# Mutating a nanobody against formate dehydrogenase subunit delta

Target, formate dehydrogenase subunit delta from Pseudonocardia: MKREESSIPTNVRMANDLAPYVRHFPAAVAHVELAEYLRRYWDSRMRLALFAQIDADQSGSDPLVLAAVALLRGQGTSLPDGP

Starting nanobody, numbered sequentially along the chain: QVQLQESGGGLVQAGGSLRLSCAASGSIAGLLFVGWYRQAPGKEREFVAGIDVFGRIDYADSVKGRFTISRDNAKNTVYLQMNSLKPEDTAVYYCAVKPPGGGDPDVRDVSSLDYWGQGTQVTVSS

Co-folded model of the target and the binder:
Amino acid sequence: MKREESSIPTNVRMANDLAPYVRHFPAAVAHVELAEYLRRYWDSRMRLALFAQIDADQSGSDPLVLAAVALLRGQGTSLPDGP
Amino acid sequence: QVQLQESGGGLVQAGGSLRLSCAASGSIAGLLFVGWYRQAPGKEREFVAGIDVFGRIDYADSVKGRFTISRDNAKNTVYLQMNSLKPEDTAVYYCAVKPPGGGDPDVRDVSSLDYWGQGTQVTVSS
């Protein structure tokens, strides 16, 4: 489906659209690959917006996105732990 | 804003080969997807081949085994090697990309691509 759902925040929608690209990896690896993509190719403004949108409401987020975000936030040693 | 420039098109006899190039502005390493599409006279633009940022490659059934997509990150260029060309391969060939970030994963739907090149003509004579 090419159409984005209008009720899901923008950065969550963009991140959800990445999940199909990594689903061919083993489940334990897919979220790591997604997190690395976000680290390398999203700027910090985009990542922080994603974090804020997920913190406001997790219900629209793909489980792989949630796992990738948890990994990214854990890589920042000064950031609070927050699944 | 990605700028794309195709090259390598031309006239070739059936059974011959051509190599198309698509040069992108800036680095291609982060582009979610780069694909080749073609449009024959009187037909809709159709998917030919594509490669995503994670290295997955896909081909249309009609070209599988004859065409090979590849990328050279150092040159910021994606190639389409076209072998065993047939008259039915005659078309304007376009490259199109999804930039870094996110986007609709259905790359076979031409409306899902964000940026398009100008096209290069490939003509295969019988």
């Amino acid at each position: 489906m090419k159409r984005e759902e209008s009720s899901i925040p923008t950065n969550v929608r963009m991140a959800n659209d990445l999940a199909p690209y990594v689903r061919h990896f083993p489940a334990a690896v897919a979220h790591v690959e997604l997190a690395e993509y976000l680290r390398r190719y999203w700027d910090s403004r985009m990542r922080l917006a994603l974090f804020a949108q997920i913190d406001a409401d997790q219900s629209g987020s793909d489980p792989l996105v949630l796992a990738a975000v948890a990994l990214l936030r854990g890589q920042g040693t000064s950031l609070p732990d927050g699944p | 804003q990605v700028q794309l420039q195709e090259s390598g098109g031309g006239l070739v006899q059936a059974g011959g080969s051509l190599r198309l190039s698509c040069a992108a502005s800036g680095s291609i390493a982060g582009l979610l997807f780069v694909g080749w599409y073609r449009q024959a006279p009187g037909k809709e633009r159709e998917f030919v081949a594509g490669i995503d940022v994670f290295g997955r490659i896909d081909y249309a059934d009609s070209v599988k085994g004859r065409f090979t997509i590849s990328r050279d990150n150092a040159k910021n260029t994606v190639y389409l090697q076209m072998n065993s060309l047939k008259p039915e391969d005659t078309a304007v060939y376009y490259c199109a990309v999804k930039p870094p970030g996110g986007g609709d994963p259905d790359v076979r739907d031409v409306s899902s691509l964000d940026y398009w090149g100008q096209g290069t003509q490939v003509t295969v004579s019988s």

All structures and outcomes here are computed predictions, untested by experiment.

## Round 1: D104R/S112D

In the nanobody's CDR3, Asp104 grazes target Asp17 and Tyr21, while Ser112 makes no lasting contact. The pair is predicted to be tolerated, and the parent stays. Arg104 packs on target Tyr21 and Asp112 remains free. The pose shifts, trading the Gly101 backbone hydrogen bond to target Tyr37 for one from Gly103 to target Tyr21, so gains and losses may cancel.

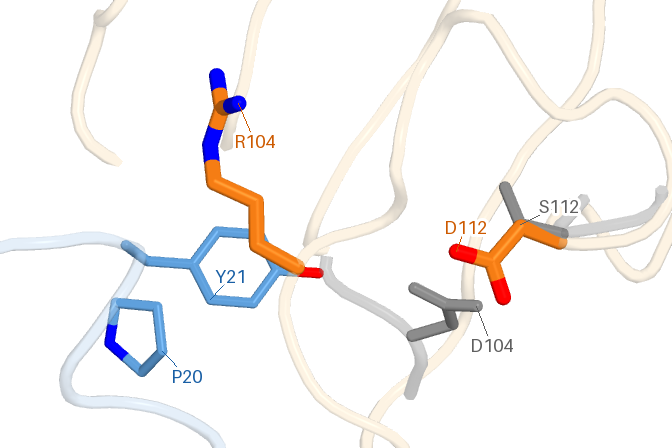
D104R/S112D near target Pro20 and Tyr21, with old side chains gray, new ones orange and target residues blue. In every panel, a dashed line is a polar contact in that particular model; some don't hold up in repeat predictions, and the text doesn't count them.

## Round 2: L32N/G101Q

Leu32 in CDR1 nestles against target Leu18, Tyr21 and Tyr37, and Gly101 has its backbone bond to Tyr37. Replacing both is predicted to be severely damaging. No reliable binding mode emerges, perhaps because polar asparagine suits that hydrophobic patch poorly.

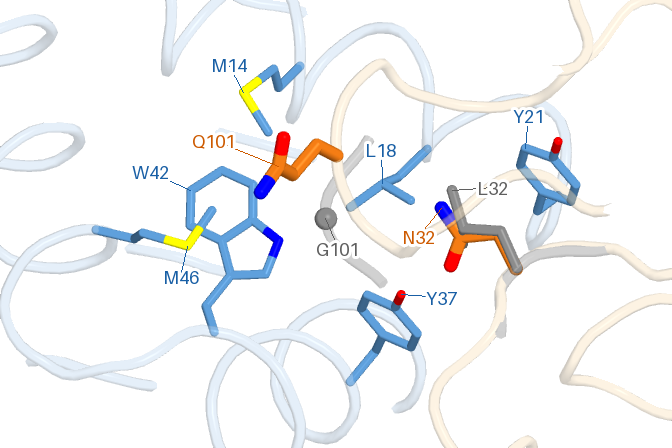
L32N/G101Q overlaid on the parent's pose, near target Leu18, Tyr21 and Tyr37.

## Round 3: G102D/D106S

In CDR3, Gly102 brushes target Met14, Leu18 and Trp42, whereas Asp106 has no stable partner. This combination is predicted to be damaging, and the placement becomes uncertain. A carboxylate may be unwelcome beside those nonpolar groups.

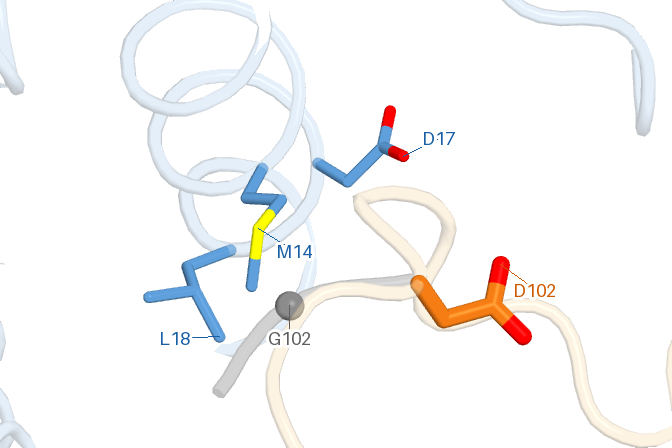
G102D overlaid on the parent's pose, near target Met14, Asp17 and Leu18.

## Round 4: G101I/G103H

Gly101 bonds to target Tyr37, and nearby Gly103 skims target Met14, Asp17 and Tyr21. The predicted effect is highly damaging, leaving no dependable pose. Glycine allows backbone turns that bulkier residues resist, which this loop may need.

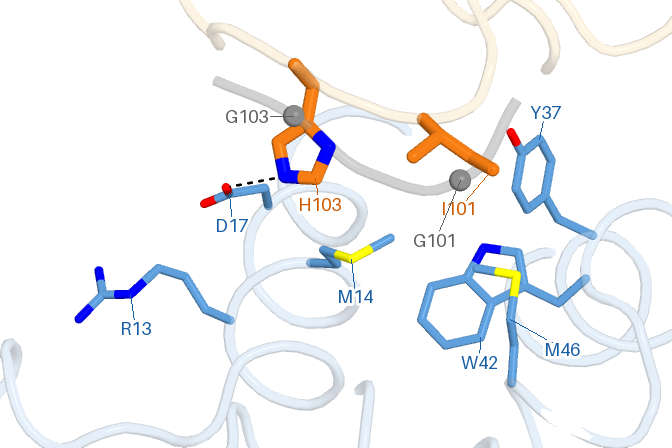
G101I/G103H near target Met14, Asp17 and Tyr37.

## Round 5: G102E/G103E

Both glycines lie lightly against the target around Met14. Making them glutamates is predicted to be very damaging. The complex cannot be modelled reliably, possibly because the loop loses flexibility and brings negative charge toward target Asp17.

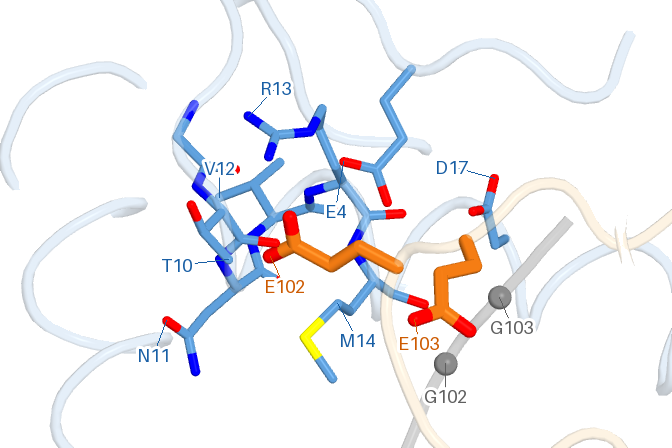
G102E/G103E overlaid on the parent's pose, near target Arg13, Met14 and Asp17.

## Round 6: G101E/S112N

Gly101 meets target Tyr37 through its backbone, and Ser112 has no regular contact. These mutations are predicted to be advantageous, and both enter the parent. Glu101 gives up that bond but packs on target Met14, while the Pro100 backbone gains a hydrogen bond to target Trp42. Asn112 stays unengaged, making position 101 the likelier, though unproven, contributor.

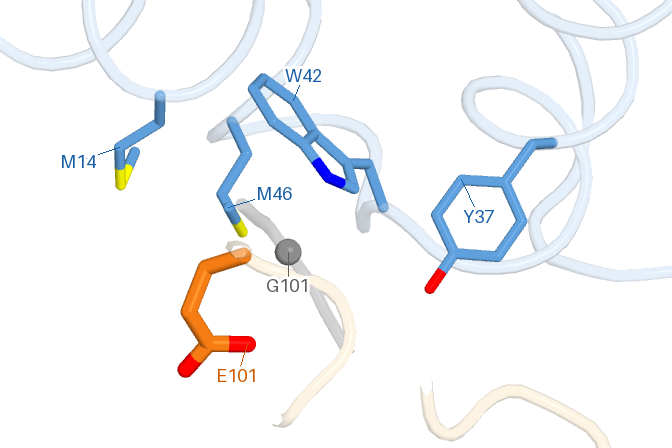
G101E near target Met14, Tyr37, Trp42 and Met46.

## Round 7: F33L/V53I

Phe33 in CDR1 only grazes target Tyr21, and Val53 in CDR2 rests on target Tyr37. The swaps are predicted to be strongly damaging, with no trustworthy pose. Although conservative, they might disturb loop support or crowd the tyrosine.

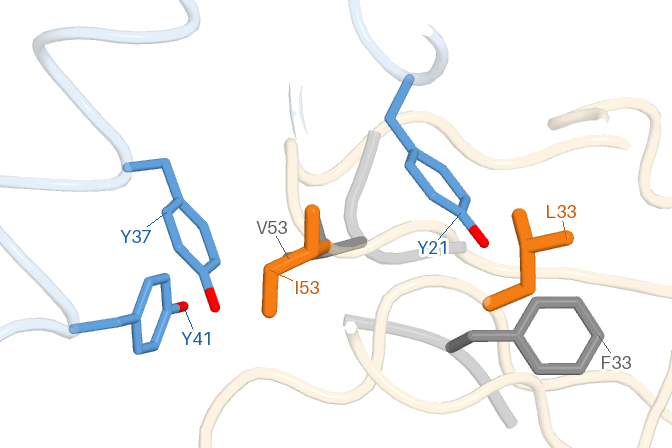
F33L/V53I near target Tyr21, Tyr37 and Tyr41.

## Round 8: L32F/D52E

Leu32 contacts target Leu18 and Tyr21, and Asp52 in CDR2 also leans on Tyr21. Enlarging both is predicted to be severely damaging. Those contacts survive, and Phe32 reaches target Asp17, but the nanobody moves. Lys98 gains a hydrogen bond to target Tyr21, while the backbone bonds from Gly30 to target Tyr37 and from Pro100 to target Trp42 disappear. The ring may be too bulky here.

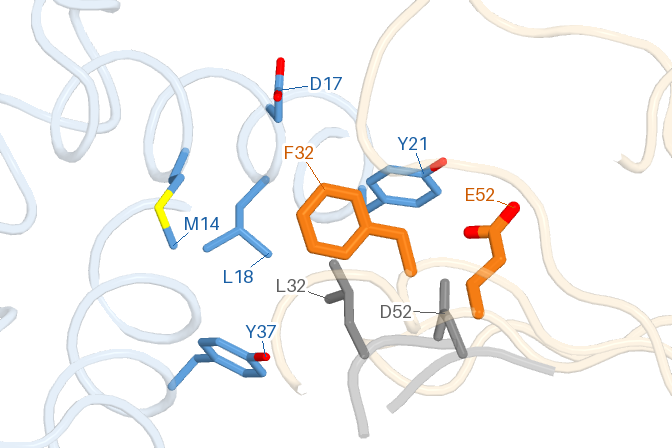
L32F/D52E near target Asp17, Leu18 and Tyr21.

## Round 9: D52E/E101Y

Asp52 lies against target Tyr21, and Glu101 against target Met14. This pairing is predicted to be advantageous and becomes the parent. Glu52 and Tyr101 keep the same partners, so the contacts alone do not explain the gain, though an aromatic ring plausibly suits methionine better than a carboxylate does. The success with D52E also casts suspicion on L32F in round 8.

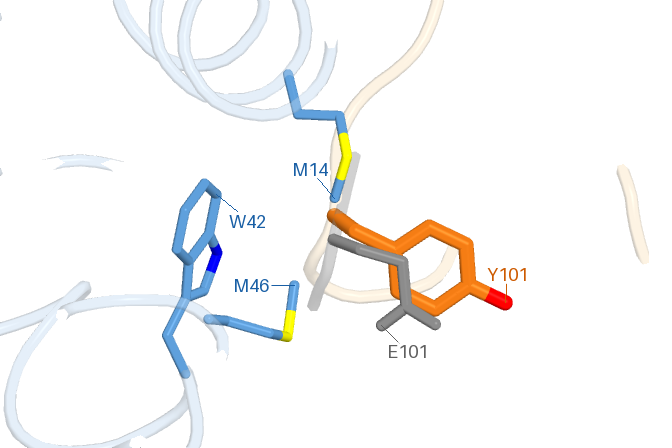
E101Y near target Met14, Trp42 and Met46.

## Round 10: F33Y/D104M

Phe33 makes glancing contact with target Tyr21, as Asp104 does with target Asp17. The variant is predicted to be heavily damaging. Met104 packs on target Pro20 and Tyr21, but Tyr33 has no steady contact. Arg56 loses its hydrogen bond to the target's Pro20 backbone, and Pro100 lets go of target Tyr37 and Trp42. These losses may outweigh the new packing.

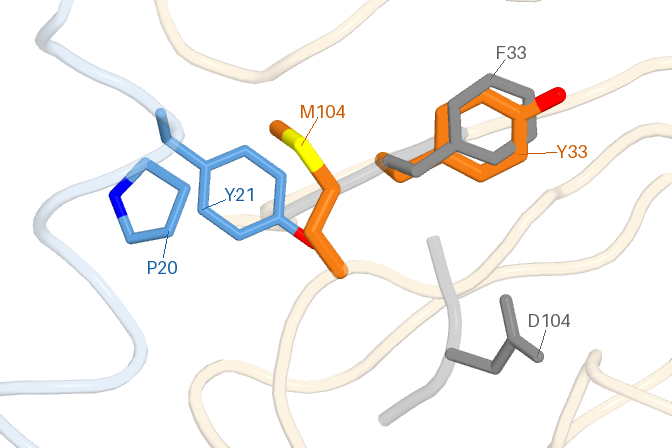
D104M/F33Y near target Pro20 and Tyr21, with the parent overlaid on the new pose.

## Round 11: D104M/V110P

Asp104 skims target Asp17, while Val110, further along CDR3, has no persistent contact. Together the mutations are predicted to be very damaging. Met104 again covers target Pro20 and Tyr21, and Gly103 bonds to Tyr21. However, Leu32 leaves target Leu18 and Tyr37, and the Arg56 bond breaks again. Methionine is the common suspect, although proline could also distort the loop.

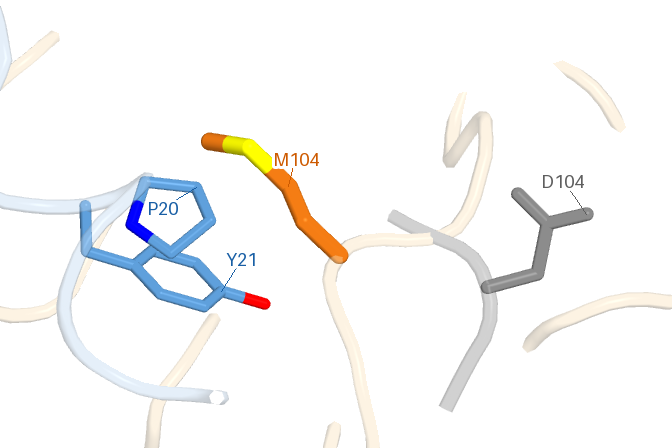
D104M near target Pro20 and Tyr21, with the parent overlaid on the new pose.

## Round 12: L32P/F54L

Leu32 sits on target Leu18, Tyr21 and Tyr37, and Phe54 in CDR2 spans target Tyr21, Val22, Phe25, Glu33 and Tyr37. Changing both is predicted to be severely damaging. No credible pose remains, probably because the smaller side chains underfill this largely hydrophobic surface.

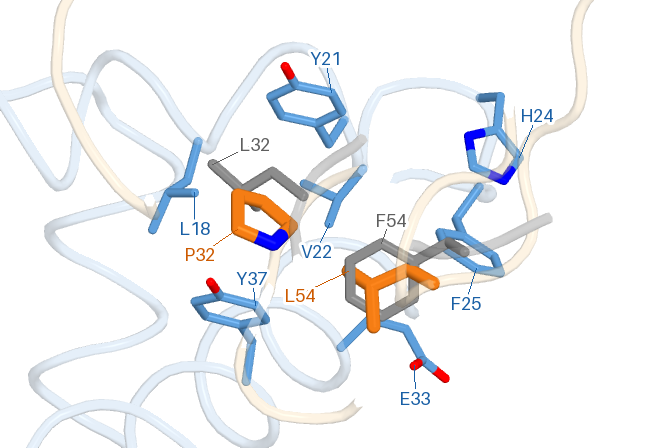
L32P/F54L near target Leu18, Tyr21, Phe25 and Tyr37.

## Round 13: E52Y/P105M

Glu52 touches target Tyr21, and Pro105 in CDR3 touches target Pro20 and Tyr21. The prediction is strongly damaging. Both replacements pack on Tyr21, but Leu32 loses it, and Arg56 abandons target Pro20 and His24 for that same ring. Added bulk may be displacing neighboring side chains.

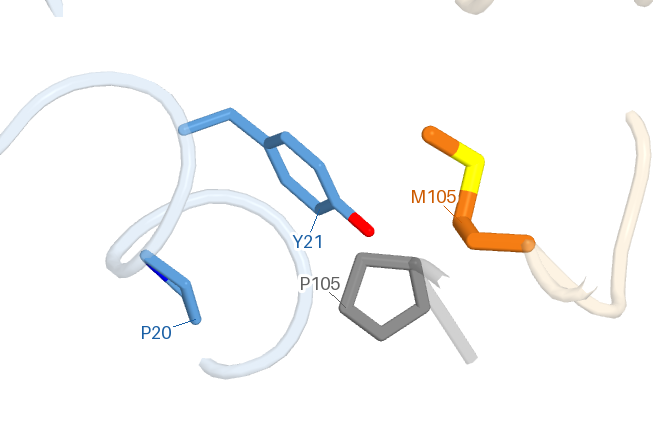
P105M near target Pro20 and Tyr21.

## Round 14: Y101V/G102V

Tyr101 packs on target Met14, and Gly102 brushes target Met14, Asp17 and Leu18. Two valines are predicted to be highly damaging, and the pose becomes unreliable. Their branching may strain the turn, and Val101 lacks tyrosine's reach.

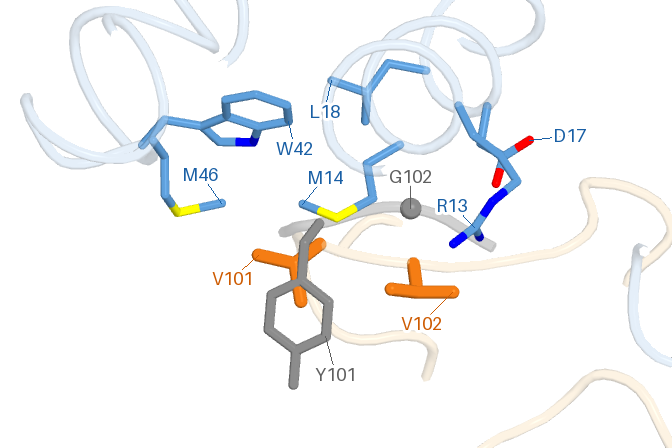
Y101V/G102V near target Met14, Asp17, Leu18 and Trp42.

## Round 15: F33G/P100I

Phe33 grazes target Tyr21, while Pro100 rests on target Tyr37 and bonds through its backbone to target Trp42. This pair is predicted to be severely damaging, with no convincing placement. Removing either ring could loosen the loops that face the target.

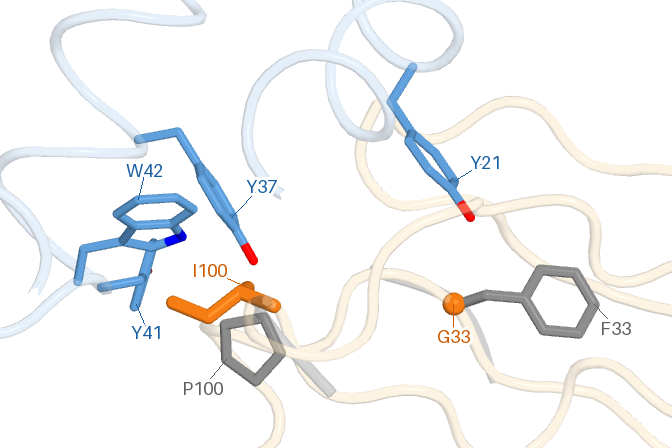
F33G/P100I overlaid on the parent's pose, near target Tyr21, Tyr37 and Trp42.

## Round 16: K98I/D104F

Lys98, at the base of CDR3, scarcely reaches target Tyr21, and Asp104 skims target Asp17. The mutations are predicted to be advantageous, and both are carried forward. Ile98 stays marginal, but Phe104 packs on target Pro20 and Tyr21, and the Gly103 backbone bonds to Tyr21. In exchange, Pro100 loses target Tyr37 and Trp42, and Pro105 eases off Tyr21. Methionine reached the same partners as Phe104, so a flat ring may fit better, though K98I could contribute.

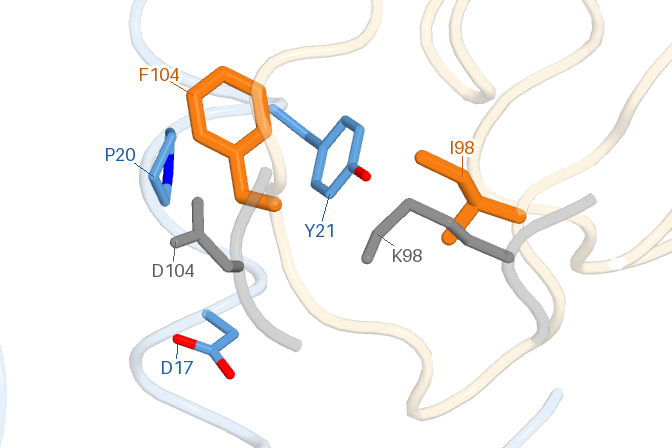
K98I/D104F near target Asp17, Pro20 and Tyr21.

## Round 17: F54P/P105G

Besides its broad packing, Phe54 makes a backbone hydrogen bond to target His24, whereas Pro105 now only brushes target Tyr21. These substitutions are predicted to be very damaging, leaving the binding mode unresolved. Proline at 54 removes both the aromatic ring and the backbone NH, a likely cause.

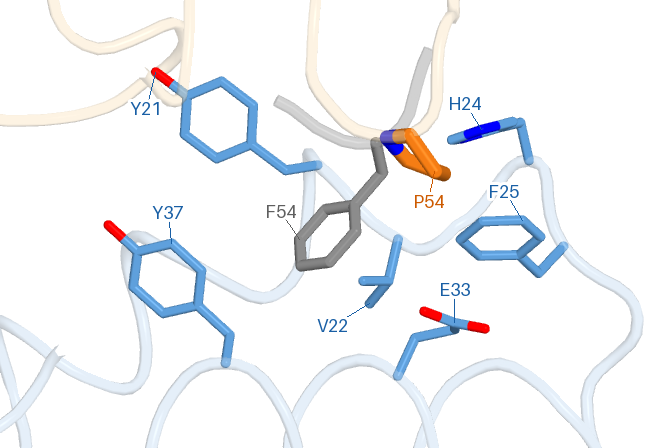
F54P overlaid on the parent's pose, near target Tyr21, His24, Phe25 and Tyr37.

## Round 18: E52Y/F104R

Glu52 leans on target Tyr21, and Phe104 covers target Pro20 and Tyr21. Exchanging them is predicted to be strongly damaging. The replacements keep those partners, yet Arg56 loses target Pro20 and His24, as in round 13. That repetition implicates Tyr52, although losing the ring at 104 may also matter.

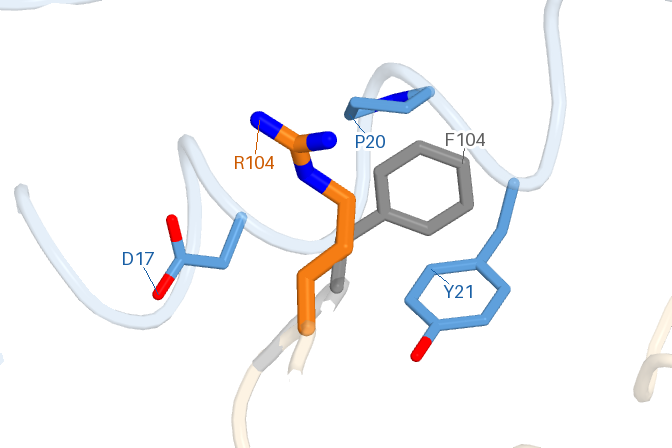
F104R near target Asp17, Pro20 and Tyr21.

## Round 19: R56M/F104Y

Arg56 in CDR2 bonds to the target's Pro20 backbone and packs on target His24, while Phe104 lies over target Pro20 and Tyr21. The change is predicted to be tolerated, and the parent is retained. Tyr104 preserves the aromatic packing, and Met56 keeps His24 without the hydrogen bond. That bond therefore seems dispensable here, and its earlier losses may have signalled wider disturbance.

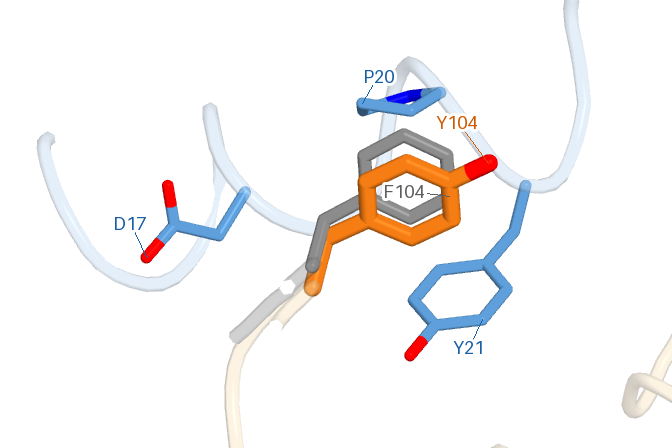
F104Y near target Asp17, Pro20 and Tyr21.

## The final design

The best design comes from round 16 and carries D52E/K98I/G101Y/D104F/S112N. Its interface is confidently modelled and predicted to be far better than the starting one.

Final nanobody: QVQLQESGGGLVQAGGSLRLSCAASGSIAGLLFVGWYRQAPGKEREFVAGIEVFGRIDYADSVKGRFTISRDNAKNTVYLQMNSLKPEDTAVYYCAVIPPYGGFPDVRDVSNLDYWGQGTQVTVSS

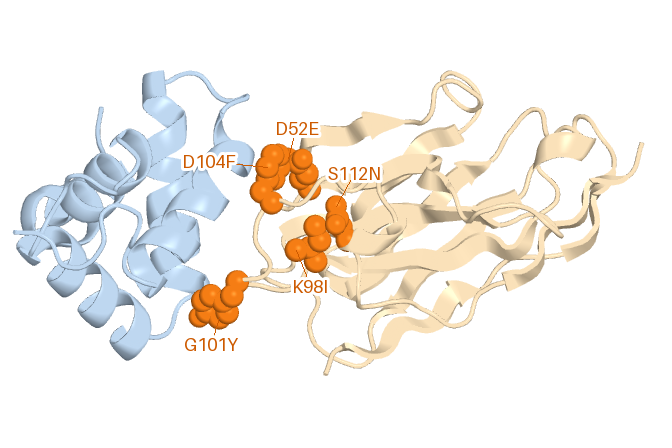
The final complex, with the target pale blue, the nanobody pale orange and side chains that differ from the start as orange spheres.

## What this target wants

The predictions favor hydrophobic and aromatic packing around target Tyr21 and Tyr37, supplied by the nanobody's Leu32, Val53 and Phe54. They also favor tyrosine at 101, which in the final model meets target Met14, Trp42 and Met46, and phenylalanine or tyrosine at 104, over target Pro20 and Tyr21. Position 52 suits a modest side chain such as glutamate, and 56 a long one that reaches target His24. Backbone hydrogen bonds from Gly30, Phe54 and Gly103 support this packing.

The predictions argue against replacing Leu32, Phe33, Phe54, Gly102 or Gly103, and against tyrosine at 52 or methionine at 104. Because every mutation came with a partner, each of these preferences remains an inference.